# Antibody edits against an RNA-binding protein from Bacillota

Target sequence: MCESTAYLITPEGERKIMDYVVEIIPQADGKLFLSDILGEEKIIEGMLKEVKLLDHKIMIEKIN

Starting antibody Fv, numbered sequentially along each chain: VH: EVKLLESGGGLVQPGGSLKLSCAASGFTINRYYMNWVRQAPGKGLEWIGEINRIGDKTNYTPSLKDKFIISRDNAKNTLYLQMIKVRSEDTALYYCVRWDNKVDMFDSWGQGTLVTVSA VL: QAVVTQESALTTSPGETVTLTCRSSTGAITEDSAVNWVQEKPDHLFTGLIGGTTNRNPGVPARFSGSLIGDKAALTITGAQTEDEAIYFCALQRGDGWVFGGGTKLTVL

A model of the two together, with the target as the first chain:
């Protein structure tokens, strides 16, 4: 059920950020806080662009 | 002190199978994605695949998907690579590599174990 | 399929600054590409130097730095030493997988 994978869109493709994402929380200055089902945390620069529910994919893109 | 020690390499005939091990010490592997990378004689590096921290999701280089099975035993602090129906082109040094997702780094490499596929 | 391209060989001298580059056939490399640089010394001794495009692995000499030059990732050795003679690989993520470049043989004369 919590099978969503977060990806960061880059000019050369997509890069996997985190499997089994359970939280995505907007932060200041164009950042996102992510955490997974095991409690690993990561802060990345970007904003949610797209959530593909049927594909279990969360797409993040850096805002310039 | 972080160490990765591969074992289980050796001579195997084409069509045979072999299971490689990587014993980790100085850290617990349950906090890290673990990887296998190989280098054929006189060649560069080829990423074989990864396994997530839980051990339930694996990803492989597409051309290698049906040739290898990566598994882990977090209680034994050990990573495995099952090789299936080996061919001569699978002759290589096989390396265990730790991925640190917090800093996006392949930060620790084992010394490799040699697999030689010969009739 | 995507190609990761590096110079096949470079020659430098002790004390000189040398820059190795890494290029992706699918588009520009950015800070978010999480480029990794790995050093191979004899006998097949691999050391992770850089991850996350710019982050130096603890214990790696400060003369090694990761950066971007235009659309390429770069590994710069500021004040090369004779022991830096090695093969250097870059790696890029493609979706869920990784691709290594062909490696650059650095000669220090």
């Amino acid at each position: 059920m919590c099978e969503s994978t977060a990806y960061l869109i880059t000019p050369e493709g997509e890069r996997k950020i985190m499997d089994y994402v359970v939280e995505i929380i907007p932060q200041a200055d164009g950042k996102l806080f992510l955490s997974d089902i095991l409690g690993e945390e990561k802060i990345i620069e970007g904003m949610l662009k797209e959530v593909k529910l049927l594909d279990h994919k969360i797409m993040i893109e850096k805002i310039n | 002190e972080v160490k990765l020690l591969e074992s289980g390499g050796g001579l195997v005939q084409p069509g045979g199978s072999l299971k490689l091990s990587c014993a980790a010490s100085g850290f617990t592997i349950n906090r890290y994605y673990m990887n296998w990378v190989r280098q054929a004689p006189g060649k560069g590096l080829e990423w074989i695949g990864e396994i997530n921290r839980i051990g339930d999701k694996t990803n492989y280089t597409p051309s290698l998907k049906d040739k290898f099975i990566i598994s882990r035993d977090n209680a034994k602090n050990t990573l495995y690579l099952q090789m299936i129906k080996v061919r001569s082109e699978d002759t290589a040094l096989y390396y265990c590599v730790r991925w640190d997702n917090k800093v996006d780094m392949f930060d620790s490499w084992g010394q490799g174990t040699l697999v030689t596929v010969s009739a | 399929q995507a190609v990761v391209t590096q110079e096949s060989a470079l020659t430098t001298s002790p004390g000189e600054t040398v820059t190795l580059t890494c290029r992706s056939s699918t588009g520009a490399i950015t800070e978010d590409s999480a480029v990794n640089w790995v050093q191979e010394k004899p006998d097949h001794l691999f050391t992770g130097l850089i991850g996350g495009t710019t982050n130096r692995n603890p214990g790696v000499p400060a003369r090694f730095s990761g950066s971007l030059i235009g659309d390429k990732a770069a590994l710069t050795i500021t004040g090369a030493q004779t022991e830096d003679e090695a093969i250097y690989f870059c790696a890029l993520q493609r979706g869920d997988g990784w691709v290594f470049g062909g490696g650059t043989k650095l000669t220090v004369l």

All structures and binding effects here are predictions from modelled interfaces, not measurements.

## Heavy-chain Thr58Ala / light-chain Trp98Tyr

Q: Neither heavy-chain Thr58 (CDR-H2) nor light-chain Trp98 (CDR-L3) touches the target steadily. What is the predicted consequence of Thr58Ala/Trp98Tyr for target engagement?

A: Probably much stronger engagement, and this design becomes the baseline. Neither new residue makes steady contact, so the effect is presumably indirect. Among other shifts, heavy-chain Lys102 replaces Arg53 in a salt bridge to target Glu40, and light-chain Gln93 gains a hydrogen bond to target Arg15.

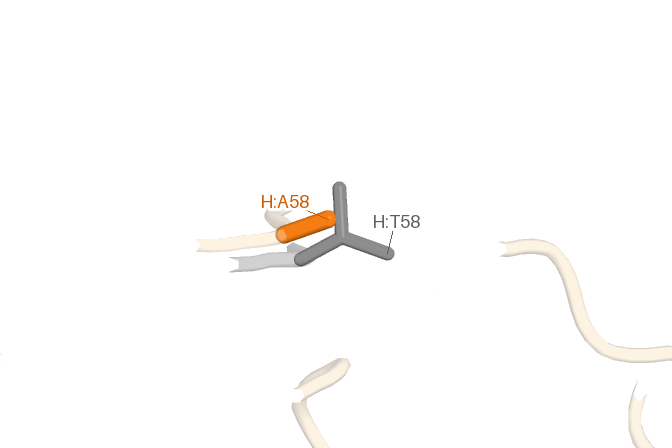
Heavy-chain Thr58Ala, with no target residue near enough to draw; close-ups show old side chains gray, new ones orange and target residues blue. Dashes in these pictures mark polar contacts in a single prediction; some don't hold up in repeat predictions, and the text doesn't count them.

## Heavy-chain Arg53Ala / light-chain Asp96Tyr

Q: Heavy-chain Arg53 (CDR-H2) salt-bridges target Asp36 and rests against Leu38 and Glu40. Light-chain Asp96 (CDR-L3) hydrogen-bonds to target Tyr7. Would Arg53Ala/Asp96Tyr make the modelled complex more or less stable?

A: Less stable, so the baseline stays. Ala53 only grazes target Leu38, and Tyr96 leaves target Tyr7 for Lys16. Either the lost bulk or the lost hydrogen bond could be responsible.

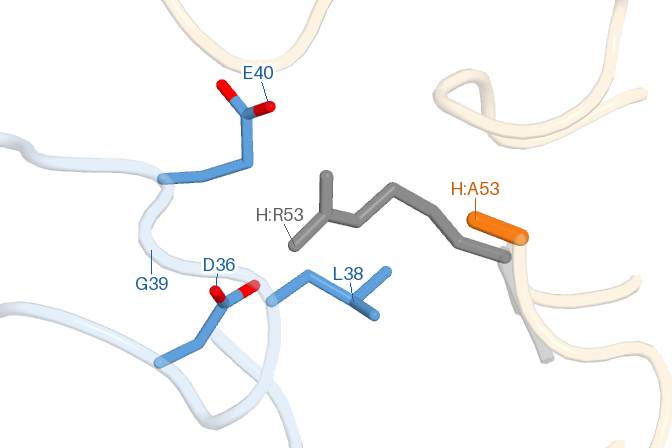
Heavy-chain Arg53Ala beside target Asp36, Leu38 and Glu40.

## Light-chain Asp32Asn/Gly95Ser

Q: Asp32 (CDR-L1) touches target Leu8, salt-bridges Lys62 and bonds through its backbone to Arg15. Gly95 (CDR-L3) makes backbone-to-backbone hydrogen bonds with target Glu14 and Lys16. Evaluate the effect of Asp32Asn/Gly95Ser on predicted affinity.

A: Predicted affinity falls sharply, and both edits are dropped. Asn32 trades its salt bridge for a hydrogen bond to target Glu45's backbone. Ser95 keeps target Glu14 but loses Lys16. Close backbone pairing may leave little room for a side chain, though neither edit is isolated.

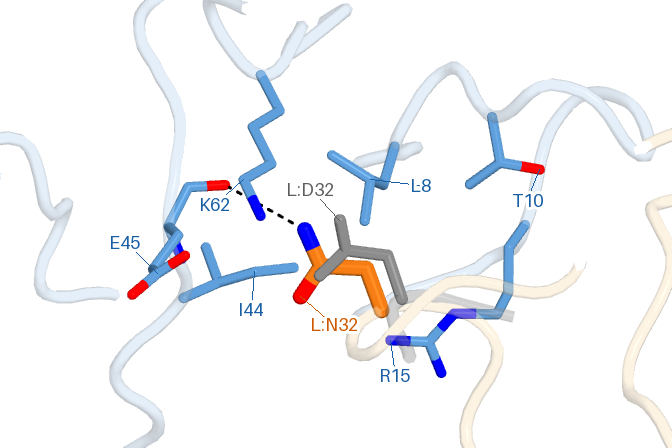
Light-chain Asp32Asn beside target Leu8, Arg15, Glu45 and Lys62.

## Heavy-chain Arg53Ser/Asn101Asp

Q: Arg53 contacts target Asp36, Leu38 and Glu40. Asn101 (CDR-H3) hydrogen-bonds to target Ile17's backbone and, through its own backbone, to Lys42. Predict how Arg53Ser/Asn101Asp changes engagement.

A: Probably much weaker engagement; the baseline stands. Ser53 just brushes target Leu38, while Asp101 keeps target Lys42 but loses Ile17. Aspartate lacks asparagine's hydrogen-bond donor and brings negative charge near target Glu40, which may compound the lost packing.

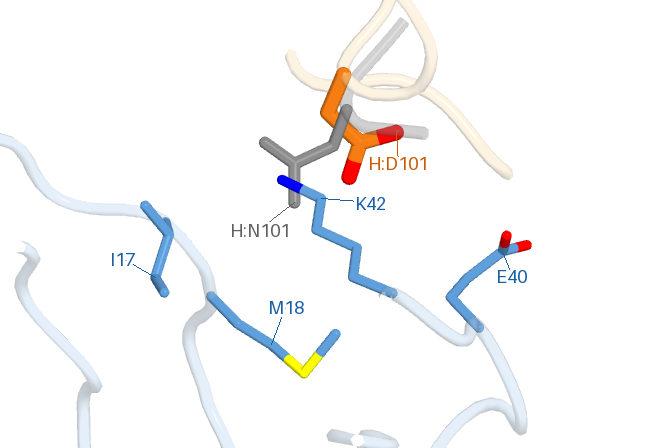
Heavy-chain Asn101Asp beside target Ile17, Glu40 and Lys42.

## Heavy-chain Asn52Gly

Q: Asn52 (CDR-H2) makes only glancing contact with target Asp19 and Tyr20. With Asn52Gly, would the modelled complex be more or less stable?

A: More stable, making this design the baseline. Gly52 merely skims target Tyr20. Elsewhere, light-chain Arg94 gains a salt bridge to target Glu12, and heavy-chain Tyr33 loses one bond to target Asp19. Glycine may let the loop settle better, but the contacts give no clear explanation.

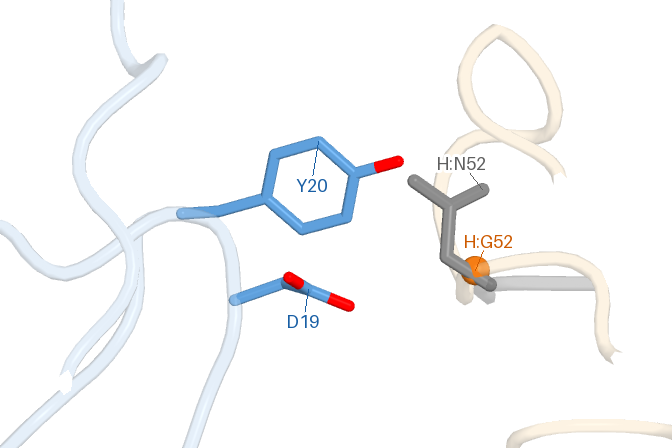
Heavy-chain Asn52Gly beside target Asp19 and Tyr20.

## Heavy-chain Tyr33Ile / light-chain Arg94Asn

Q: Heavy-chain Tyr33 (CDR-H1) lies against target Asp19 and hydrogen-bonds to its backbone. Light-chain Arg94 (CDR-L3) holds target Glu12 by a salt bridge and a hydrogen bond, and touches Gly13. How does Tyr33Ile/Arg94Asn affect predicted affinity?

A: Predicted affinity decreases, so neither edit is kept. Ile33 hardly reaches target Asp19, and Asn94 only grazes target Glu14. Losing tyrosine's reach and hydroxyl is a plausible cause, though the two effects cannot be separated.

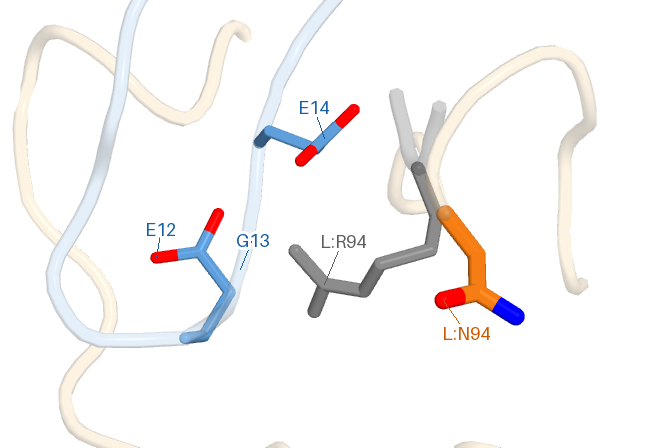
Light-chain Arg94Asn beside target Glu12, Gly13 and Glu14.

## Light-chain Arg94His/Asp96Gly

Q: Arg94 grips target Glu12, while Asp96 leans on target Tyr7 and hydrogen-bonds to it. Predict the consequence of Arg94His/Asp96Gly for engagement.

A: Probably weaker engagement, leaving the baseline unchanged. His94 retains only the bond to target Glu12's backbone, and Gly96 scarcely contacts target Tyr7. Between them, Gly95 loses both backbone bonds to the target, suggesting that the loop has slipped.

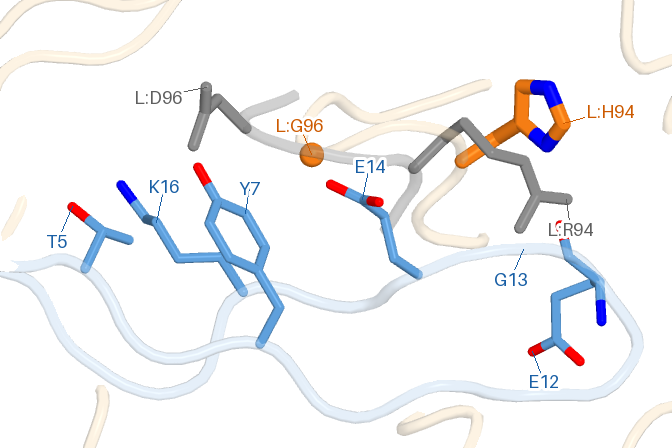
Light-chain Arg94His/Asp96Gly beside target Tyr7, Glu12, Glu14 and Lys16.

## Light-chain Thr26Pro/Gly95Leu

Q: Thr26 (CDR-L1) hydrogen-bonds to target Glu12's backbone, and Gly95 pairs with the target strand at Glu14 and Lys16. Would Thr26Pro/Gly95Leu make the modelled complex more or less stable?

A: Far less stable, and both edits are discarded. Pro26 and Leu95 lose all those bonds. As with serine, a side chain at 95 may obstruct strand pairing, although proline could also contribute.

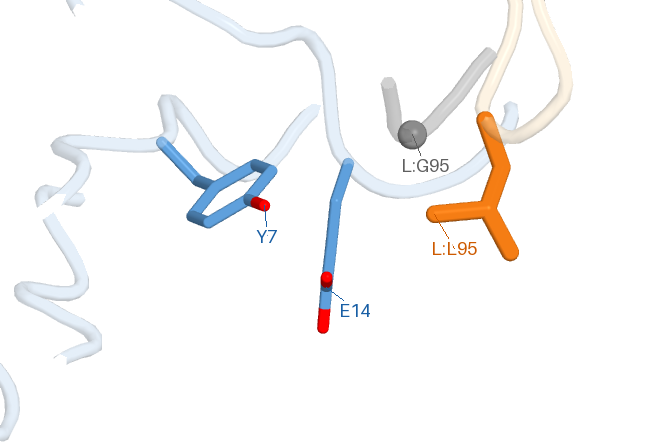
Light-chain Gly95Leu beside target Tyr7 and Glu14.

## Light-chain Asp32Val/Arg94Val

Q: Asp32 touches target Leu8 and Arg15 and salt-bridges Lys62; Arg94 salt-bridges target Glu12. Evaluate the effect of Asp32Val/Arg94Val on predicted affinity.

A: Predicted affinity increases, and this design becomes the baseline. Val32 keeps the backbone bond and nestles against target Leu8, Thr10 and Lys62, while neighbouring light-chain Glu31 takes over the salt bridge. Val94 only brushes target Glu14.

Nonpolar packing at 32 may explain the gain, though neither edit is tested alone. Arg94 appears dispensable, which points suspicion toward the edits paired with it earlier.

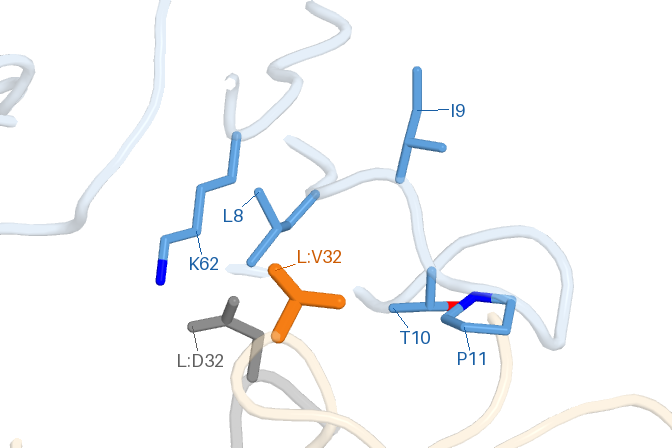
Light-chain Asp32Val beside target Leu8, Thr10 and Lys62.

## Light-chain Leu92Gly

Q: Leu92 (CDR-L3) sits against target Glu12. Predict how Leu92Gly changes engagement.

A: Probably weaker engagement, so leucine stays. Gly92 has no lasting target contact, although light-chain Ser24 picks up target Glu12. Leucine likely supplies useful packing and may brace its loop.

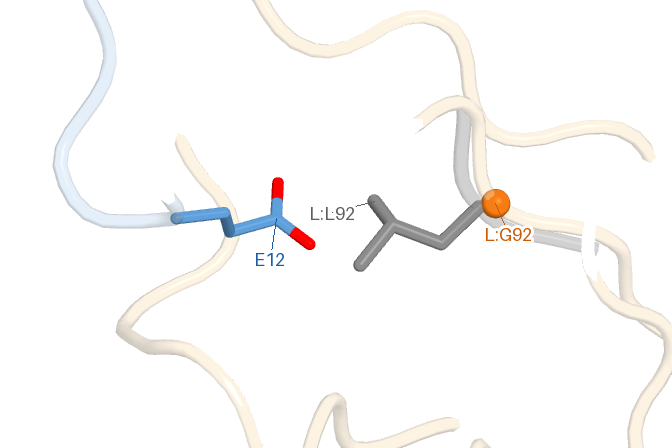
Light-chain Leu92Gly beside target Glu12.

## Light-chain Thr26Val

Q: In the current baseline, Thr26 only skims target Pro11 and Glu12. With Thr26Val, would the modelled complex be more or less stable?

A: About equally stable, and the baseline stays. Val26 rests against target Glu12. The two side chains are similar in shape, and threonine's hydroxyl no longer bonds to the target, so little seems to be at stake.

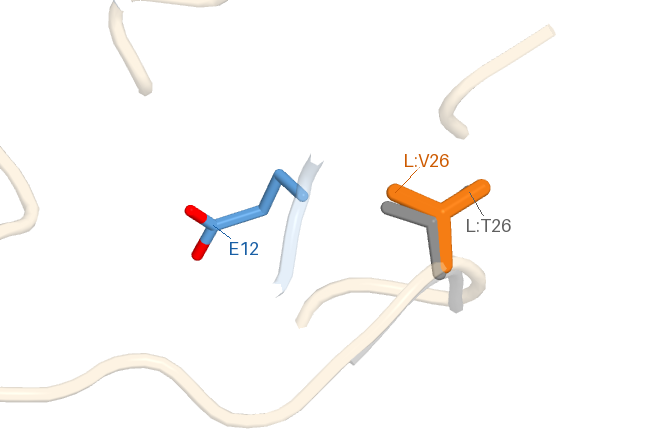
Light-chain Thr26Val beside target Glu12.

## Heavy-chain Arg53Ser / light-chain Leu92Gly

Q: Heavy-chain Arg53 now salt-bridges target Asp36 and Glu40 and covers Leu38. Light-chain Leu92 touches target Glu12. How does Arg53Ser/Leu92Gly affect predicted affinity?

A: Predicted affinity drops steeply; neither edit is kept. Ser53 hardly reaches target Tyr20 and Leu38, and Gly92 loses its contact. The fall exceeds that of Leu92Gly alone, suggesting that shrinking Arg53 carries its own cost.

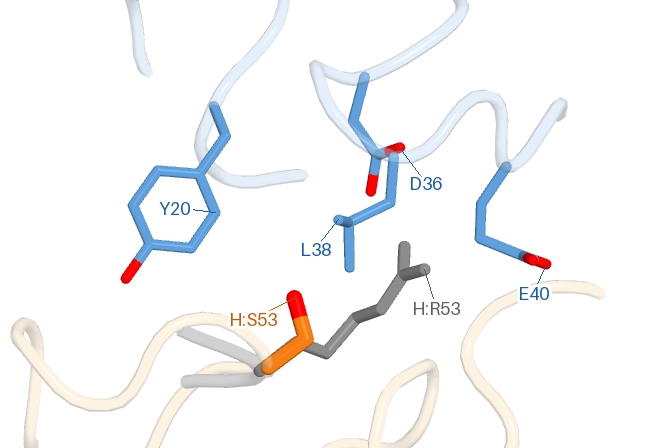
Heavy-chain Arg53Ser beside target Tyr20, Asp36, Leu38 and Glu40.

## Light-chain Glu31Gln

Q: Glu31 (CDR-L1) lies along target Lys62 and salt-bridges it. Predict the consequence of Glu31Gln for engagement.

A: Probably no real change, so the baseline is retained. Gln31 hydrogen-bonds to target Lys62, suggesting that a neutral polar partner serves about as well as a charged one.

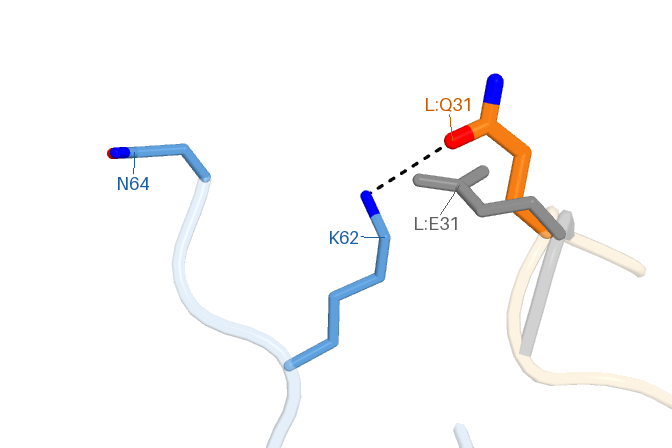
Light-chain Glu31Gln beside target Lys62 and Asn64.

## Light-chain Ser33Arg/Val94Gly

Q: Ser33 (CDR-L1) hydrogen-bonds to target Glu12, and Val94 grazes target Glu14. Would Ser33Arg/Val94Gly make the modelled complex more or less stable?

A: Much less stable, and the baseline stands. Arg33 salt-bridges target Glu12, but Gly94 makes only faint contacts, and light-chain Thr30 loses its packing against target Pro11. Arginine may crowd the site, or glycine may loosen CDR-L3.

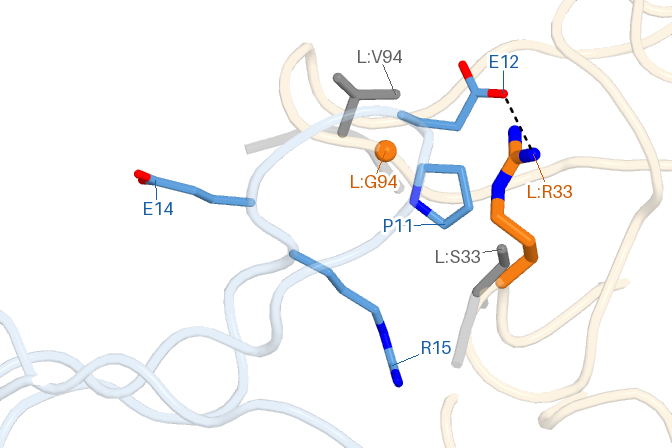
Light-chain Ser33Arg/Val94Gly beside target Pro11, Glu12, Glu14 and Arg15.

## Heavy-chain Arg53Leu

Q: Arg53 covers target Leu38 and salt-bridges Asp36 and Glu40. Evaluate the effect of Arg53Leu on predicted affinity.

A: No discernible predicted effect, so arginine stays. Leu53 gives up both salt bridges but packs against target Tyr20 and Leu38. Hydrophobic contact apparently compensates, which alanine and serine are probably too small to do.

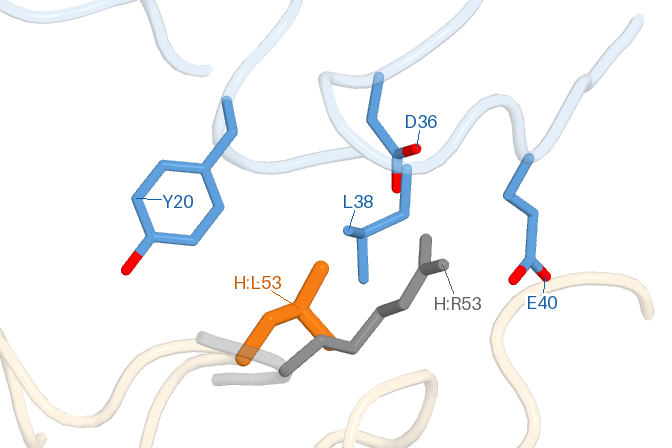
Heavy-chain Arg53Leu beside target Tyr20, Asp36, Leu38 and Glu40.

## The resulting design

The best design carries heavy-chain Asn52Gly/Thr58Ala and light-chain Asp32Val/Arg94Val/Trp98Tyr. It is predicted to bind far better than the start, with a confidently modelled interface.

Final sequence: VH: EVKLLESGGGLVQPGGSLKLSCAASGFTINRYYMNWVRQAPGKGLEWIGEIGRIGDKANYTPSLKDKFIISRDNAKNTLYLQMIKVRSEDTALYYCVRWDNKVDMFDSWGQGTLVTVSA VL: QAVVTQESALTTSPGETVTLTCRSSTGAITEVSAVNWVQEKPDHLFTGLIGGTTNRNPGVPARFSGSLIGDKAALTITGAQTEDEAIYFCALQVGDGYVFGGGTKLTVL

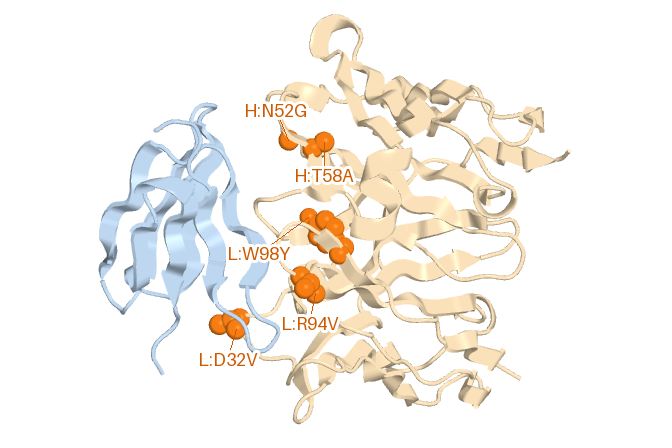
The final complex, with target pale blue, binder pale orange and changed side chains as orange spheres.

## What this target wants

On the light chain, the predictions favor Gly95 pairing with the target's Glu14–Lys16 strand, Asp96 bonding to target Tyr7, and Leu92 and a small polar Ser33 at target Glu12. Valine suits position 32 beside target Leu8. Position 31 accepts glutamate or glutamine, and 94 need not be charged.

On the heavy chain, they favor a substantial side chain at 53, arginine or leucine, over target Leu38. They also favor Tyr33 at target Asp19, neutral Asn101 at target Ile17, glycine at 52, and Ala58 together with light-chain Tyr98. Heavy-chain Glu50 and Asp104 salt-bridge the target's Lys16, Arg15 and Lys42, but remain untested.

The predictions argue against side chains at light-chain 95, glycine at light-chain 92 and small residues at heavy-chain 53, although much of this evidence comes from paired edits. Overall, they reward close packing and intact backbone hydrogen bonds more reliably than added salt bridges.